# Side-chain swaps in a minibinder against a Bet v I/Major latex protein domain

The target was a Bet v I/Major latex protein domain-containing protein from Hypocreomycetidae.

Target sequence: MSVDDLQGRIVLASIRETINAPANEIWPFLSAIGAERILIPGCTRSSILKGHGKDAVRRVYFGDTFFDEKILECDSMTYKLTYEVVEPNSSPATGVLAAAQLHPSESDGTTIITWVSGANTVPYEYKAVLEEQALGFCKGQVESLRRLTTSTK

Starting binder, the first template: SEEELEEEARRLLAELRRYAPAMRRAFENDDASPEDIAAAVAFFFSLLSEAKRVYDELRRRRR

Modelled complex:
């Protein structure tokens, strides 16, 4: 279960959606560590600070604000990407972690994507704001994947 | 003062509560330009970052 990937964290978002493309066409975009400008809504710049794949650290910018994220899993056999926000952290929530996984359908060439986000601590007054933010970014990234895998000539 | 920080925290939270749903709806709007989305997100995170600084300072003073 994708919520189990949060390891007891407070759930901020949990989505399950269908993409009308095969998982092997979606995965290259989901797993393109360092190229998040094409994936994350509002991302203006991104880069790899170190590594590649598992244990890489990416920097993702939203204007002058950035987040550094460590890739904990990037597994092309299971189509799973897990990442956590590391210092510096510009959010009141701590221990933020997210996981996305693709589940191919054998019968029709479509894919179910699950995306969860959670945090070790969430100040109670910020919970609704952070839930809105997390839900928006999870859904926005799925929409990016839909656009990227829609055939263009 | 702590009282000023509490007032600032309330203002920032009110702004975040008002703005977050609007930002999320912008992601769902097929007509929103990439520039408009980027500006909205940057503004949200600037508010959130300031809110974190105020929140952390209040916690420090209450230890």
């Amino acid at each position: 279960m994708s919520v189990d990937d949060l390891q007891g964290r407070i759930v901020l978002a949990s989505i399950r959606e269908t993409i009308n493309a095969p998982a092997n066409e979606i995965w290259p975009f989901l797993s393109a560590i360092g190229a998040e400008r094409i994936l994350i809504p509002g991302c203006t710049r991104s880069s790899i600070l170190k590594g590649h794949g598992k244990d890489a650290v990416r920097r993702v910018y939203f204007g002058d604000t950035f987040f550094d994220e460590k890739i904990l899993e990037c597994d092309s056999m299971t189509y799973k990407l897990t990442y956590e926000v590391v210092e510096p952290n510009s959010s009141p929530a701590t221990g933020v972690l997210a996981a996305a996984q693709l589940h191919p359908s054998e019968s029709d060439g479509t894919t179910i994507i699950t995306w969860v986000s959670g945090a070790n601590t969430v100040p109670y007054e910020y919970k609704a704001v952070l839930e809105e933010q997390a839900l928006g970014f999870c859904k926005g990234q799925v929409e990016s994947l839909r656009r990227l895998t829609t055939s263009t000539k | 003062s702590e009282e000023e920080l509490e007032e600032e925290a309330r203002r920032l939270l009110a702004e975040l509560r008002r703005y977050a749903p609007a930002m999320r709806r912008a992601f769902e709007n097929d007509d929103a330009s990439p520039e408009d989305i980027a500006a909205a997100v940057a503004f949200f995170f600037s508010l959130l970052s300031e809110a974190k600084r105020v929140y952390d300072e209040l916690r420090r003073r209450r230890r």

All structures and outcomes described here were computed, and none was measured experimentally.

## A42G, F44I and L48V

Predicted affinity was far lower for this helix 2 mutant. Binder F44 had packed against target V129 and Q133, and binder L48 against target S91, P92 and L130. No reliable pose emerged, although smaller side chains and a helix-destabilizing glycine were plausible causes.

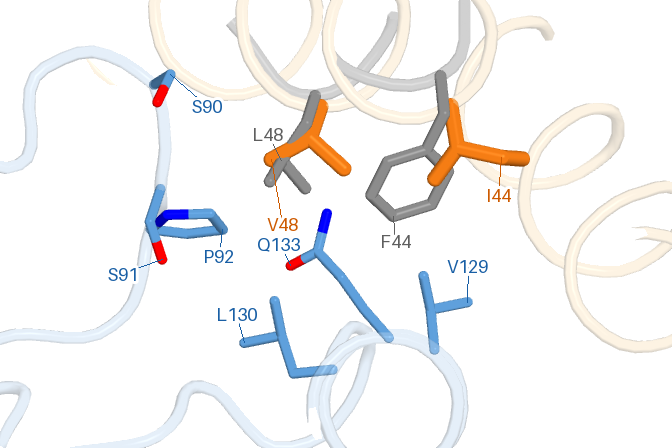
L48V and F44I near target P92, V129, L130 and Q133, with old side chains gray, new ones orange and target residues blue. In every panel, a dashed line is a polar contact in that particular model; the text goes by what most predictions agree on, which may be fewer bonds.

## P21A and F27V

These helix 1 swaps left predicted affinity essentially unchanged, and the template stayed. Binder A21 only grazed target E132. Valine at 27 kept target P41 and G136 but lost F137, which binder M23 now reached, perhaps compensating.

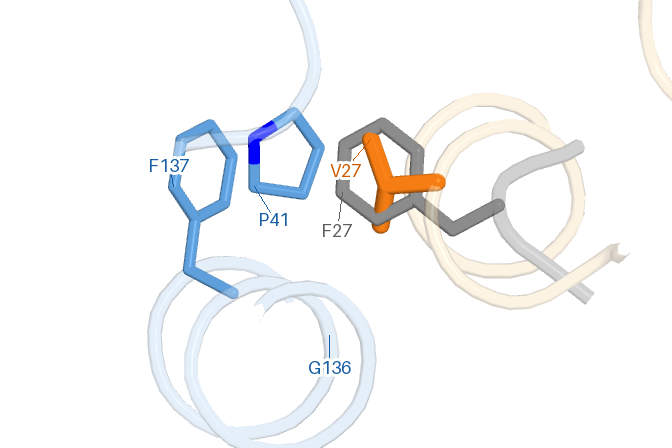
F27V beside target P41, G136 and F137.

## R24K, F27Q and E28K

The modelled interaction got weaker in this mutant. Lysine lost binder R24's salt bridge to target E132 and its packing on L135 and G136. Polar glutamine at 27 scarcely reached target P41, apparently a poor match for that nonpolar patch. Position 28 had little contact either way.

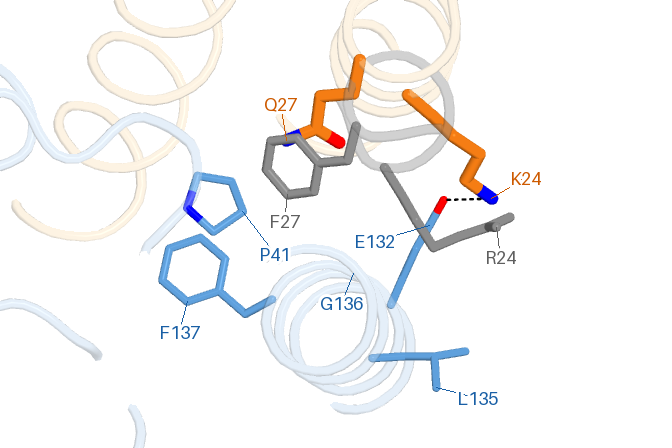
R24K and F27Q near target P41, E132, G136 and F137.

## L16A and V41T

This pair was expected to reduce affinity. Alanine gave up most of binder L16's packing against target Y126 and V129. Threonine, shaped like valine, preserved contact with target G42, F62 and F137, making the truncated leucine the likelier cause.

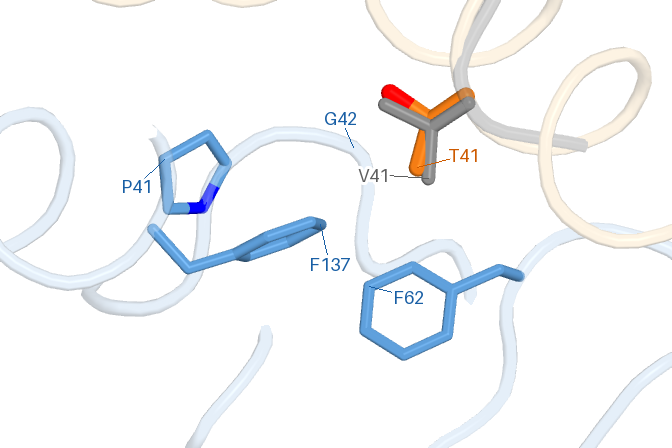
V41T beside target G42, F62 and F137.

## R17W and F27L

Predicted affinity fell sharply with these swaps. Tryptophan lay against target A128 and V129 but lost the arginine's hydrogen bond to the target E125 backbone, while leucine kept binder F27's partners. Packing by binder P21 and R24 also diminished, but these changes did not explain so large a drop.

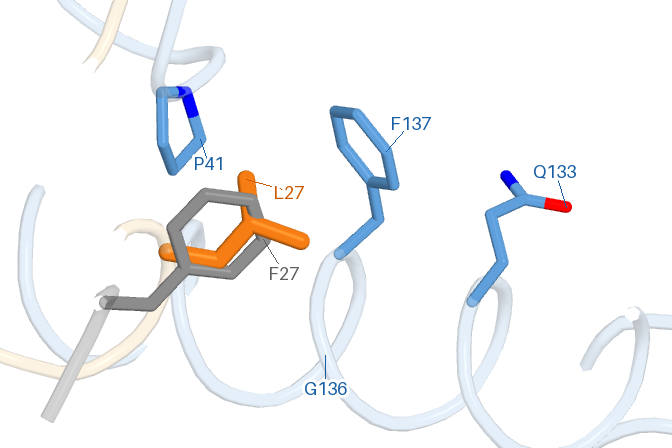
F27L beside target P41, G136 and F137.

## E28D, F45E and L48G

The modelled interaction became much weaker in this mutant. Binder F45 had nestled among target F62, T65, F67, Q133 and F137, a largely aromatic site ill suited to a charge. The binder adopted a different pose, with its E45 paired to target R37, D28 hydrogen-bonded to target S76 and G48 almost free of contact.

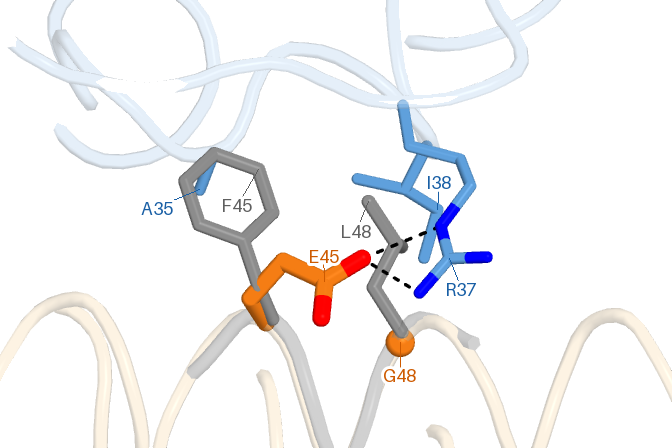
F45E and L48G near target A35, R37 and I38, with the old binder laid onto the new pose.

## L13K, L16A and F45L

Together, these swaps were expected to reduce affinity greatly. No pose could be assigned with confidence. The binder leucines had covered target E125, Y126 and V129, so replacing them along with the F45 ring probably undermined both helices' hold.

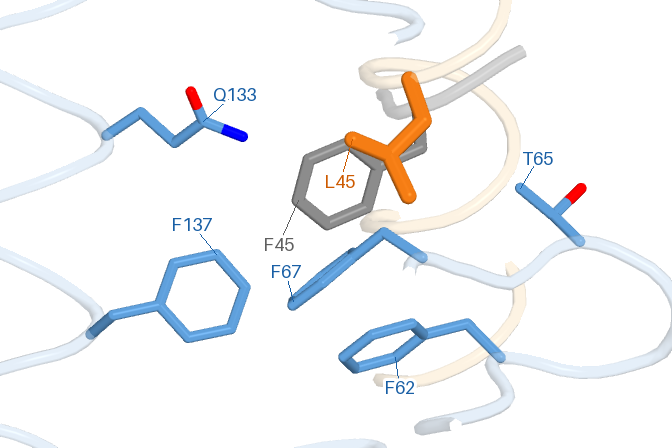
F45L near target F62, T65, F67, Q133 and F137.

## F27D, I37T and A51I

This mutant had far lower predicted affinity. Aspartate and threonine largely abandoned the packing that binder F27 and I37 had made around target P41, suggesting that this surface preferred hydrocarbon. Isoleucine at 51 added target P92 to its existing Y126 contact.

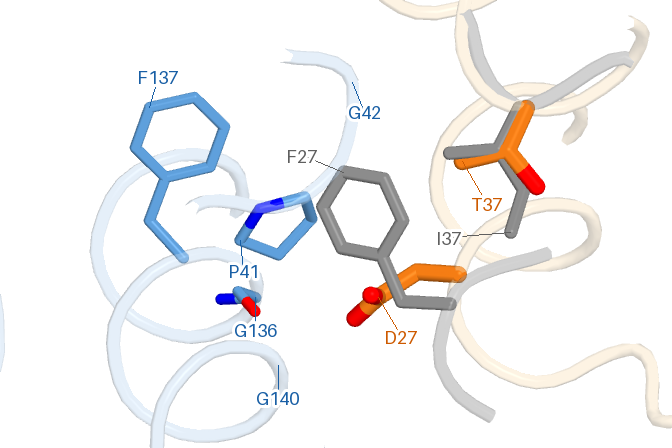
F27D and I37T near target P41, G42, G136 and F137.

## R17K and F44W

Predicted affinity held about level with these swaps, and neither was kept. Binder K17 still met target V129 without the hydrogen bond to E125, which therefore seemed dispensable. Tryptophan at 44 lost target V129 but both packed against and hydrogen-bonded to Q133.

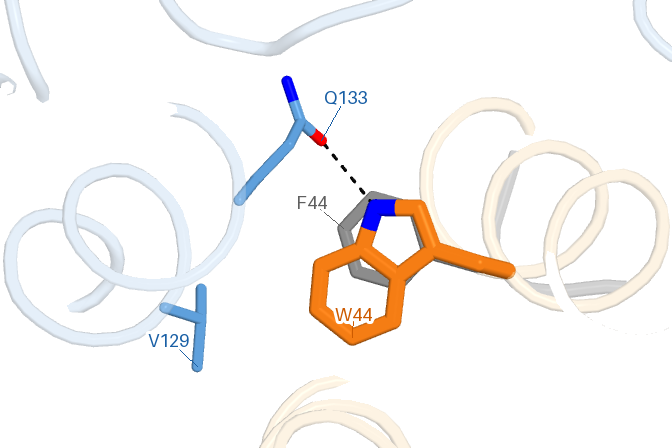
F44W beside target V129 and Q133.

## A9H, P21R and V41T

The modelled interaction got stronger, and this mutant became the template. Histidine on helix 1 packed against and hydrogen-bonded to target Y126, where alanine had made no lasting contact. Arginine kept contact with target E132 and probably suited both its charge and the helix better than proline. Binder T41 retained target G42 and F62 but lost F137, while binder M23 gained Q133 and F137. No single swap could be credited.

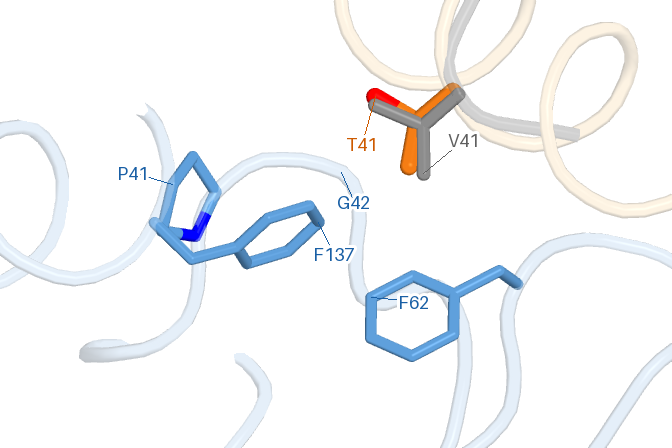
V41T near target P41, G42, F62 and F137.

## L16F, R21F and A42E

Against the new template, this mutant's predicted affinity was much lower. Binder F16 reached target Y126 as well as V129, but F21 made only glancing contact with target E132. Glutamate at 42 met target F62 and G63 while approaching D64, where like charges may have repelled.

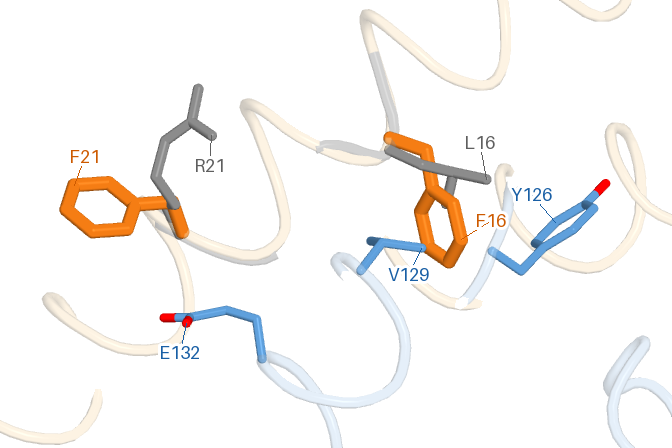
L16F and R21F near target Y126, V129 and E132.

## T41L and K52M

These helix 2 swaps were expected to reduce affinity. Leucine added target F137, and methionine kept the lysine's packing on target S90, S91 and P92. However, binder M23 lost target Q133 and F137, possibly because the larger residue at 41 displaced it.

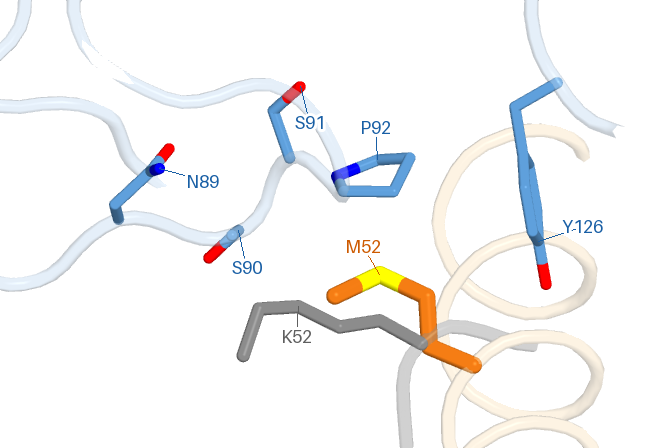
K52M near target S90, S91, P92 and Y126.

## A20V and R24V

Predicted affinity was higher with this helix 1 pair, which passed into the template. Valine at 20 extended alanine's contact with target E132 to V129 and Q133. Valine at 24 kept target G136 and gave up L135 and the E132 salt bridge, but also removed a positive charge near target K139. Fuller packing, less repulsion or both may have helped.

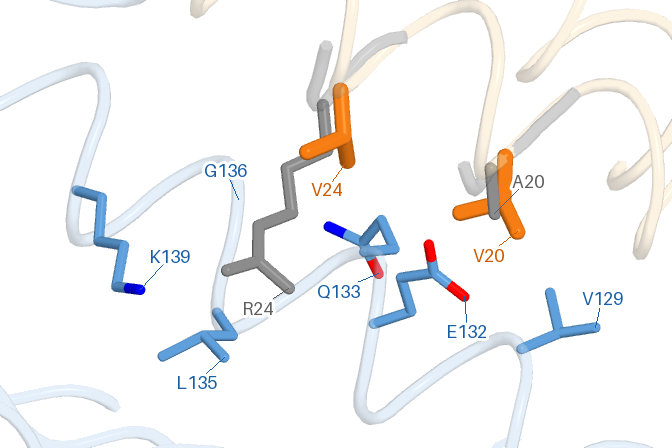
R24V and A20V near target V129, E132, Q133, G136 and K139.

## F44T, K52L and Y55V

The modelled interaction got weaker with these swaps. Threonine and valine scarcely reached the target, whereas binder F44 had covered target V129 and Q133, and binder Y55 had covered target P123 and Y126. Leucine at 52 lost target N89. The shorter side chains probably left this face underpacked.

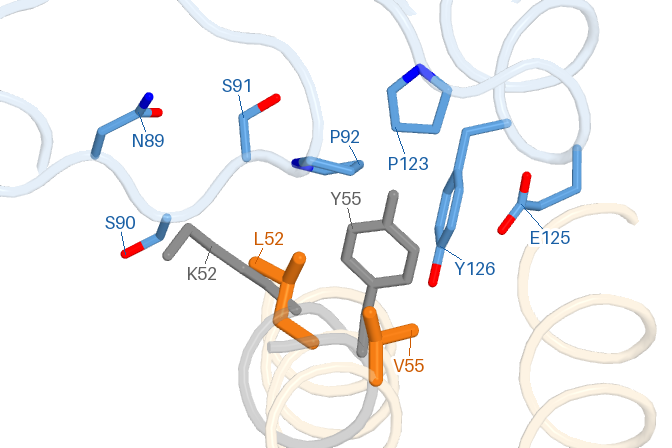
K52L and Y55V near target N89, P92, P123 and Y126.

## T41M and K52L

A large drop in predicted affinity followed these swaps. Methionine gained target F137 while binder M23 and F27 lost it, again hinting at crowding. Leucine retained only P92 of the target's N89–P92 loop, whose polar residues probably suited lysine better.

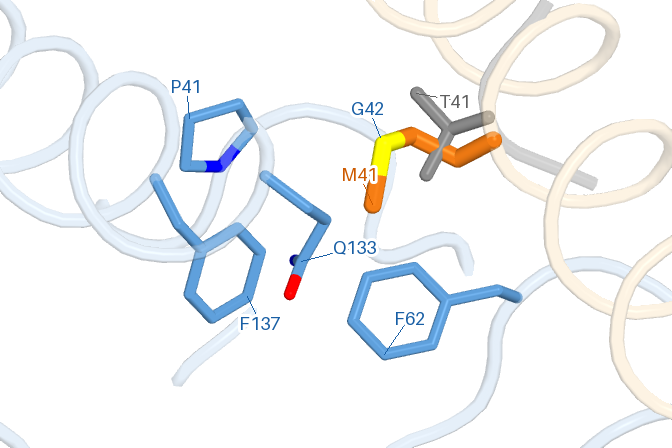
T41M near target G42, F62 and F137.

## L13I and S49A

This mutant made no appreciable difference to the modelled interaction and was not adopted. Isoleucine covered target E125 and Y126 as leucine had, and binder position 49 remained at the fringe of target S90.

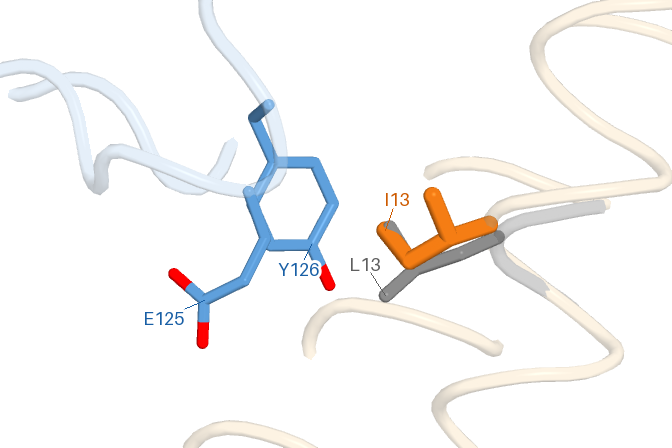
L13I beside target E125 and Y126.

## F44A and F45Y

These swaps were expected to reduce affinity severely. Alanine lost target V129 and only brushed Q133. Tyrosine kept binder F45's partners except target T65. Either the missing ring or a hydroxyl among the target's phenylalanines could have been responsible.

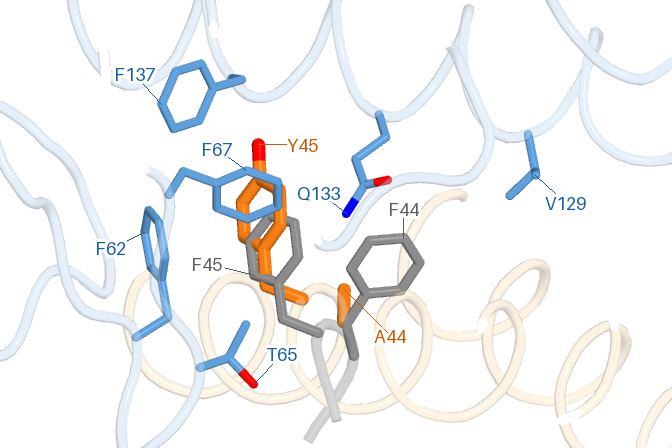
F45Y and F44A near target F62, T65, F67, V129, Q133 and F137.

## Final design

The best design carried A9H, A20V, P21R, R24V and V41T. Its predicted affinity was far higher than that of the starting binder, and its interface was modelled with confidence.

Final sequence: SEEELEEEHRRLLAELRRYVRAMVRAFENDDASPEDIAAATAFFFSLLSEAKRVYDELRRRRR

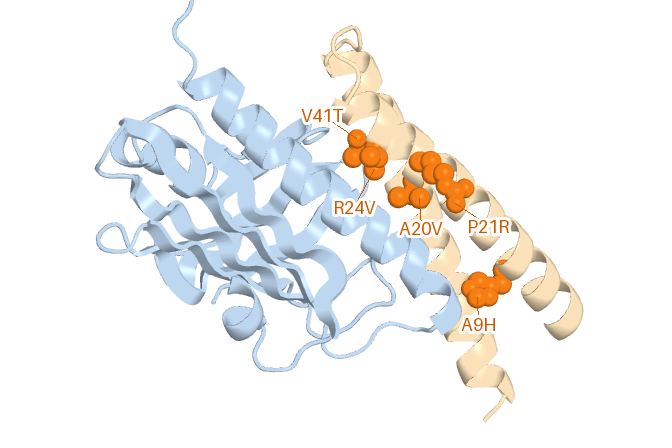
The final complex, with the target pale blue, the binder pale orange and side chains that differ from the start as orange spheres.

## What the predictions favored

The predictions favored a largely hydrophobic face spanning both binder helices, although grouped swaps left individual contributions uncertain. On helix 2, binder F45 occupied the site formed by target F62, F67 and F137, flanked by an aromatic residue at 44 and leucine at 48. Every mutant that replaced F45 or L48, or shrank F44, had lower predicted affinity. Binder K52 suited the target's N89–P92 loop, Y55 covered target P123 and Y126, and compact valine or threonine fitted at 41.

On helix 1, the best design placed H9, leucine or isoleucine at 13, and L16 around target Y126. Valines at 20 and 24 followed the target helix from V129 to G136, and binder R21 formed a salt bridge with target E132. Binder M23 met target Q133 and F137, while nonpolar residues at 27 and 37 covered target P41.

The predictions argued against truncating these hydrophobic anchors, putting polar groups at binder positions 27 or 45, enlarging position 41 while replacing K52, and placing like charges near target D64 or K139.